# Designing a nanobody against an MXAN-0049 immunity protein

The target is the Immunity MXAN-0049 protein domain-containing protein from Cystobacterineae.

Target sequence: MGFWMIGDRNDGAVLDAYPLNGPEGWRYLESHRLASEFPTGVAMKFSPSFPEQRKVYDFVTNTLNIRVVSKHVRRIVLELAPDDVEFLPVTLMDHQGGVASREHFIMNVLARRDVIDLERADVRMGAILKTEIDRVRNLVLKGDLEPGGPKVFRPLHLRVGTMIDETIHAAFSGAGLTGCKFFPANGWNGKRN

Starting nanobody, numbered sequentially along the chain: QVQLQESGGGLVQAGGSLRLSCAASGIISILSNQAWYRQTPGKQRERIAIITAFGLILYVDSVKGRFTISRDDAKNTMYLQMNSLIPEDTAVYYCNLVQFLEGEIADFWGRGTQVTVSS

Here is the predicted structure of the unmutated complex.
Amino acid sequence: MGFWMIGDRNDGAVLDAYPLNGPEGWRYLESHRLASEFPTGVAMKFSPSFPEQRKVYDFVTNTLNIRVVSKHVRRIVLELAPDDVEFLPVTLMDHQGGVASREHFIMNVLARRDVIDLERADVRMGAILKTEIDRVRNLVLKGDLEPGGPKVFRPLHLRVGTMIDETIHAAFSGAGLTGCKFFPANGWNGKRN
Amino acid sequence: QVQLQESGGGLVQAGGSLRLSCAASGIISILSNQAWYRQTPGKQRERIAIITAFGLILYVDSVKGRFTISRDDAKNTMYLQMNSLIPEDTAVYYCNLVQFLEGEIADFWGRGTQVTVSS
């Protein structure tokens, strides 16, 4: 079975600040439910560093190591993997403070899965979080993975990453979603764009 | 605590190249973004290049295609290769590291290095 990494385009709108009235940024990376603490009316503004990049894609590029996705992504994921994620509504604001979208969400990935062969992978482990990978040169997946389990998940040892299975990958590709690239996770070199 | 030190600035003619270095000491979290900023007198500091914790690299339009961010893992050093320099690139250049630690966001800056591009 195969898993895929989700990469980014570099020509659309960019987000580079966590919501001011939401949870602190590190909490979006811990695979904990946030919906009970997530207020209504949360907004995220296009980065002033990229003033000519205004295209609102299905996967919105950001410097925050999170996934911000359209209602179209949400529909597919809720149909195929409703327990793997939660979606936190956000309003996207353009550079002038106008509303660019009310139909986007932070995709908070709740599921974790142990899929990385740390003995065979060419990776560097972190100095502070010593069980986490901080550089991928060549990712290798375990050969004995069970066919069931989460379809959208943060891999153990790679919490900043999001992996999807073949079912999700086929559905995303078939829907023609924008703002994304897909890389096979096995053999991945750590580059997102 | 992380300490950052830039080097490689100087005087260069328009059309020339410089490579800036940012040496980091101390312990760096995988949950960190590294960036180059620049500042001209009387203006706000602007971020011109960033490499995120998970390997996304972005450049602002004014430097895209001319500047390249890179890392040397063995030396714990980040670089900014600056080609095709123009007088408008004259500024103090700062390296920046933002760590996303449990319970806080830690923000570290270097002292800056002057780049002067003469016509």

All structures and changes in binding described here come from computation, not from experiment.

## CDR3 and the CDR2 contacts

What happens when the binder's CDR3 takes F100I, E102D and G103Y together?

Result: The combination is predicted to be neutral. Position 100 trades target Y18 for W26, which the new Y103 also lies against. D102 forms a salt bridge with target R159, where glutamate has no lasting partner. These added contacts bring no net advantage, so the starting design remains the parent sequence.

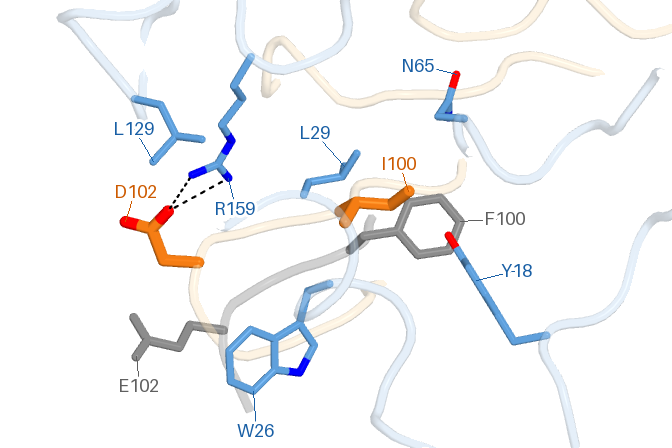
F100I and E102D near target Y18, W26 and R159, with old side chains gray, new ones orange and target residues blue. In every panel, a dashed line is a polar contact in that particular model; the text counts only contacts that most of the models share.

How does a candidate with F54Q, F100M and E102L fare?

Result: There is a large predicted loss, and the binder cannot be placed reliably. In the parent sequence, F54 of CDR2 nestles among target M5, L158, V160, G161, W188 and R192. Polar glutamine probably suits this mostly nonpolar pocket poorly, though the CDR3 mutations may contribute.

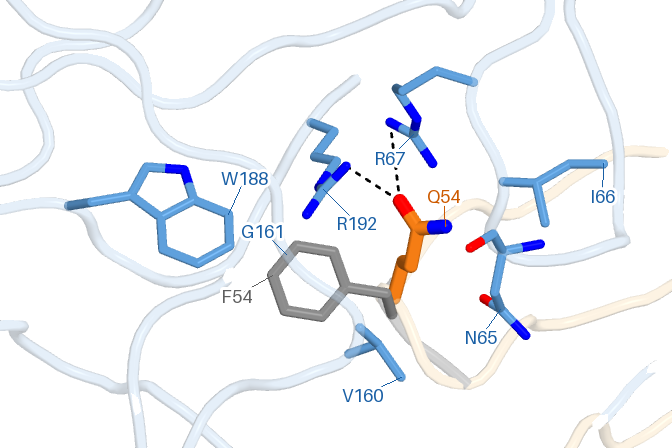
F54Q beside target V160, G161, W188 and R192.

What does F100H do alone?

Result: It is predicted to be tolerated, with no gain, and is not kept. Phenylalanine rests against target Y18, whereas the smaller, more polar histidine only grazes it, suggesting that this contact contributes little.

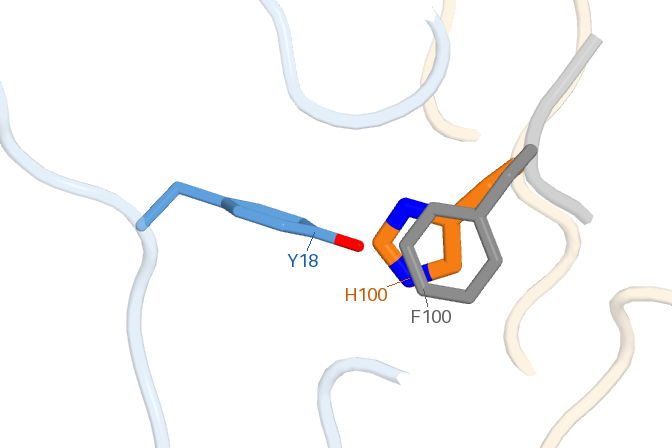
F100H beside target Y18.

What is the effect of I50V in CDR2?

Result: The mutation is predicted to be deleterious. Isoleucine sits against target T63, which valine, one carbon smaller, hardly reaches. That small patch of packing appears to matter.

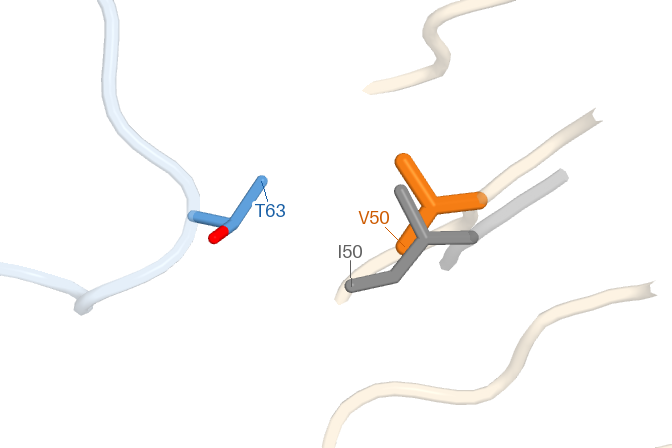
I50V beside target T63.

What follows from I30L in CDR1 with I50D and L58I in CDR2?

Result: This candidate is predicted to be severely damaging, and its binding position is uncertain. In the parent sequence, I30 meets target L129, E132 and D134, I50 meets target T63, and L58 meets target N10, V14 and F50. Burying a charge at binder position 50 is a plausible cost, but the mutations cannot be judged separately.

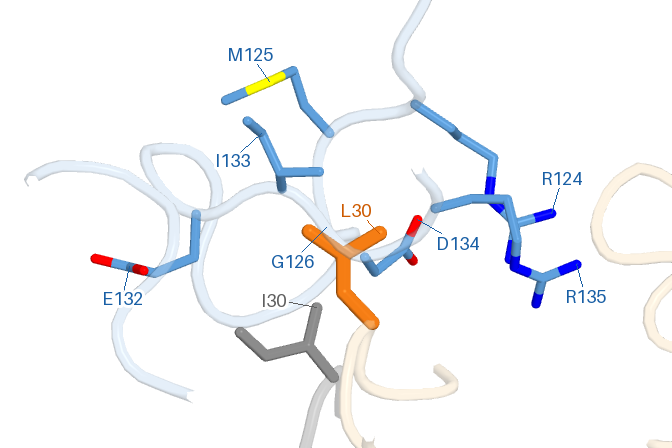
I30L, overlaid on the parent sequence's pose, near target E132, D134 and R135.

How does the binder respond to L58Y?

Result: A large loss is predicted, with no dependable model of the complex. Leucine fits against target N10, V14 and F50, and the bulkier, rigid tyrosine may simply lack room there.

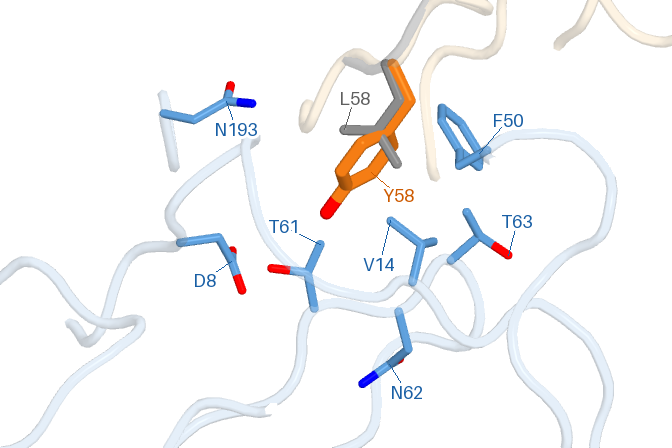
L58Y, overlaid on the parent sequence's pose, near target V14, F50 and T61.

What if CDR2 carries I50L, F54W and L58P?

Result: The set is predicted to be strongly deleterious, and no trustworthy arrangement emerges. It alters the residues facing target T63, the V160 pocket and target F50 all at once. Tryptophan adds bulk and proline restricts the backbone, so nonpolar replacements could still spoil the fit.

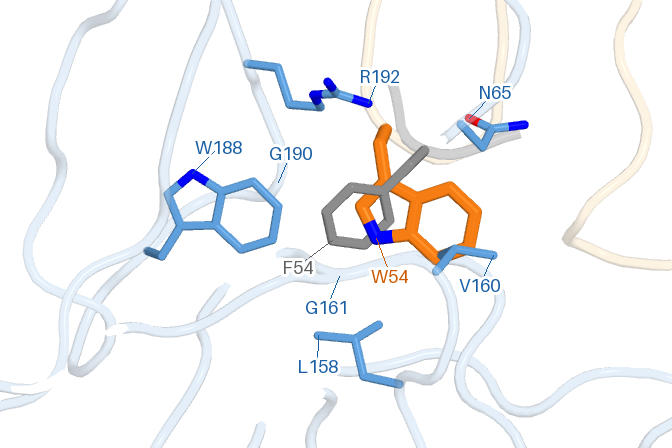
F54W, overlaid on the parent sequence's pose, near target L158, V160 and W188.

What does F54I do by itself?

Result: It brings a large predicted loss and leaves the binder's placement unresolved. Isoleucine is hydrophobic but short and branched, which suggests that the pocket around target V160 and W188 needs the reach and flat shape of the phenyl ring.

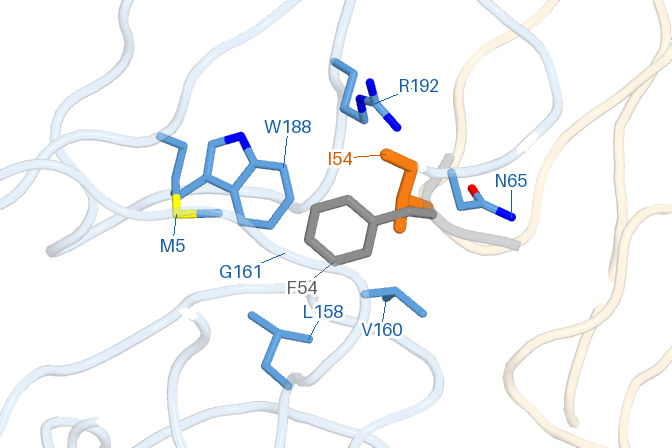
F54I, overlaid on the parent sequence's pose, near target M5, V160 and W188.

## Around target T63

What comes of N33R in CDR1?

Result: The mutation is predicted to be neutral and is not carried forward. Asparagine hydrogen-bonds to the backbone of target T63. Arginine also bonds to T63, and adds a salt bridge to target D16 and a hydrogen bond to its backbone. Binder R47 gains hydrogen bonds to target S47 and S49, while binder F54 loses target M5. The cost of desolvating and ordering a long side chain may offset the new bonds.

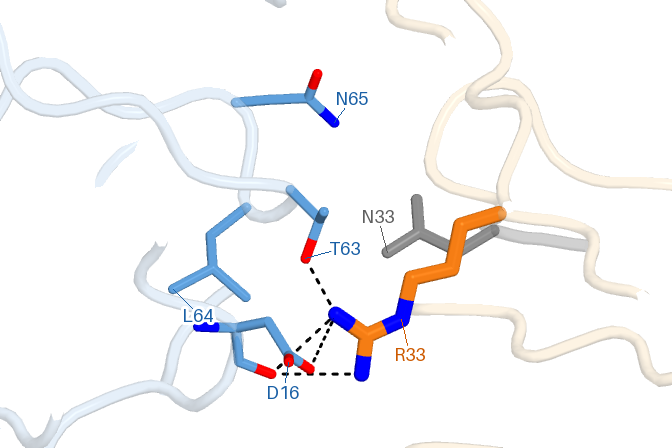
N33R near target D16, T63, L64 and N65.

How does I50H compare with the parent sequence?

Result: It is predicted to be highly damaging. Histidine lies against target T63 just as isoleucine does, so the contacts alone do not explain the loss. Taken with I50V, it suggests a need for both the size and the aliphatic character of isoleucine.

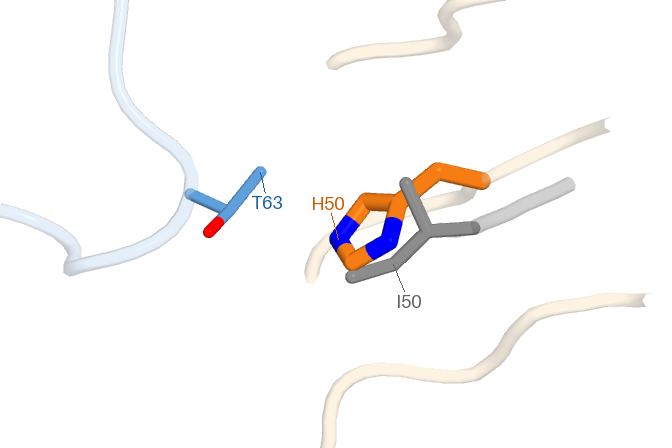
I50H beside target T63.

## CDR1 and its neighbouring loops

What happens with I30G in CDR1?

Result: There is a large predicted gain, and this candidate becomes the parent sequence. Isoleucine's side-chain contacts with target L129, E132 and D134 give way to hydrogen bonds from the glycine backbone to target D134 and R135. Removing a hydrophobic side chain probably lets the loop settle closer to this charged surface.

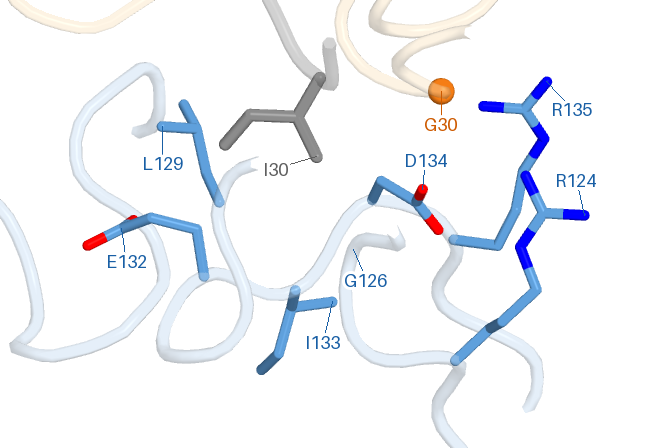
I30G near target L129, E132, D134 and R135.

What do I28V, L56M and E104A, one in each CDR, do together?

Result: They are predicted to be beneficial, and all join the parent sequence. L56 touches target T61, whereas the flexible M56 reaches target R9 and T63. Binder positions 28 and 104 remain marginal, near target A127 and W26 respectively. Elsewhere, binder F54 picks up target D134 and R135, while binder G30 and F100 lose backbone bonds to target R135 and R159 respectively. Methionine's new packing may help, but its share is not isolated.

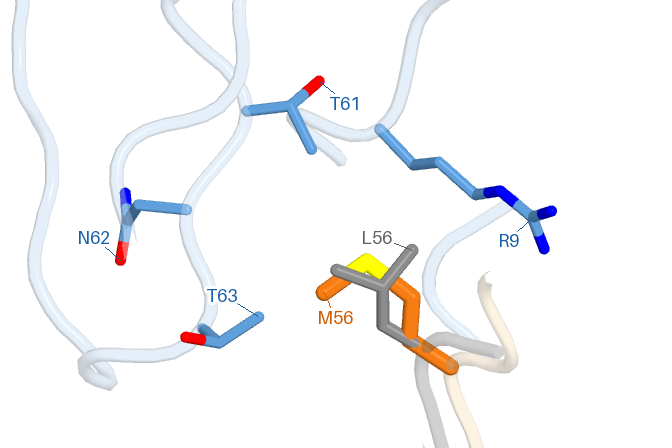
L56M near target R9, T61, N62 and T63.

What is the effect of G30L?

Result: The mutation is predicted to be strongly deleterious, so glycine stays. Leucine keeps the backbone bond to target D134 and adds packing against target R124, D134 and R135. However, binder D73 loses its salt bridge to R124, and binder M56 parts from target T63. As with isoleucine, bulk here probably keeps the surfaces from fitting closely.

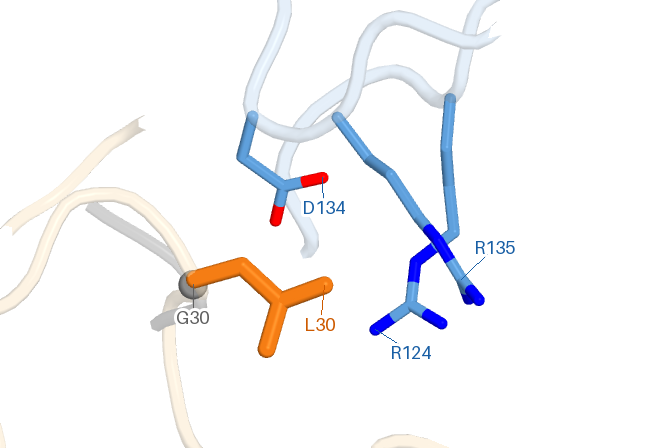
G30L beside target R124, D134 and R135.

## CDR2 and CDR3 around target L158 to V160

How does a candidate with F54W, L58R and L101F fare?

Result: It shows a large predicted loss and is set aside. W54 leaves target D134 and R135 and touches more of the pocket than F54 does, including target M5 and W188. R58 keeps target F50 and adds hydrogen bonds to target N10 and T61, while position 101 keeps target I128 but loses its backbone bond to R159. Binder contacts with target R9 and A127 also disappear. The larger side chains may displace their neighbours, though no single mutation can be blamed.

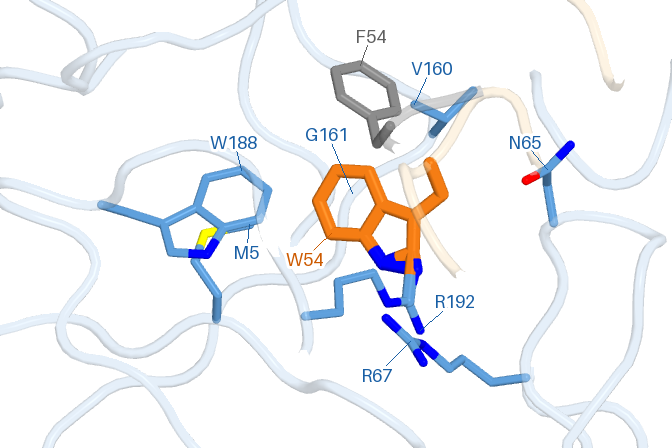
F54W among target M5, V160, G161, W188 and R192.

What follows from A53V and G55D in CDR2 with E102P in CDR3?

Result: The combination is predicted to be advantageous and is carried forward. Neither A53 nor G55 has a stable partner, whereas V53 leans on target N65 and D55 brushes target K191. P102 sits against target L129 and R159, which glutamate only skims. Binder G30 regains its bond to target R135, and binder F54 exchanges target D134 and R135 for W188. Closer packing and a stiffer CDR3 are plausible reasons, but the credit belongs to the set.

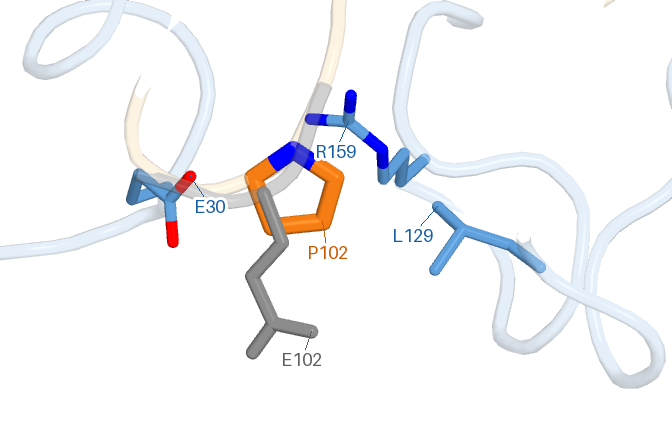
E102P near target E30, L129 and R159.

## The whole interface

The best design carries I28V, I30G, A53V, G55D, L56M, E102P and E104A. It shows a large predicted gain over the start, and its interface is modelled with confidence.

Final sequence: QVQLQESGGGLVQAGGSLRLSCAASGIVSGLSNQAWYRQTPGKQRERIAIITVFDMILYVDSVKGRFTISRDDAKNTMYLQMNSLIPEDTAVYYCNLVQFLPGAIADFWGRGTQVTVSS

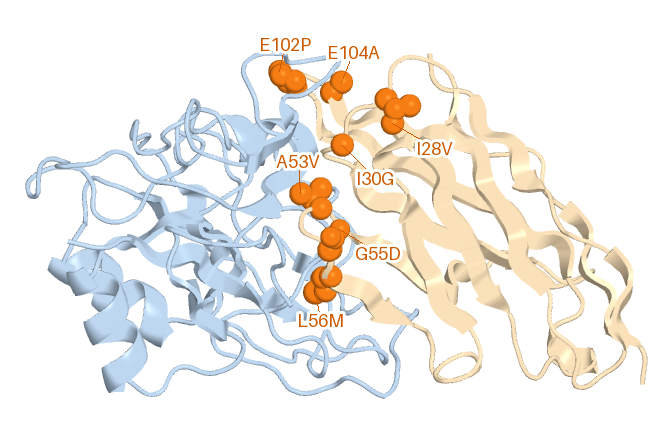
The final complex, with the target pale blue, the binder pale orange and side chains that differ from the start as orange spheres.

The predictions favor a closely fitted, nonpolar CDR2: isoleucine at 50 against target T63, phenylalanine at 54 in the pocket of target L158, V160 and W188, and leucine at 58 against target V14 and F50. Every candidate that alters one of these has a predicted loss, even with a mutation as small as I50V. In CDR1 they favor glycine at 30, whose backbone bonds to target D134 and R135. Framework salt bridges accompany this arrangement, from binder R47 to target D16 and from binder D73 to target R124 and R135, although no mutation tests them.

The surrounding positions appear more adaptable. Binder V53, M56 and P102 provide packing within favored combinations, while N33R and F100H make little predicted difference. The predictions argue against bulky hydrophobic side chains at binder position 30, smaller or polar ones at 50, loss of the phenyl ring at 54, and tyrosine at 58. They also give no reason to pursue extra contacts at the expense of those that neighbouring residues already make.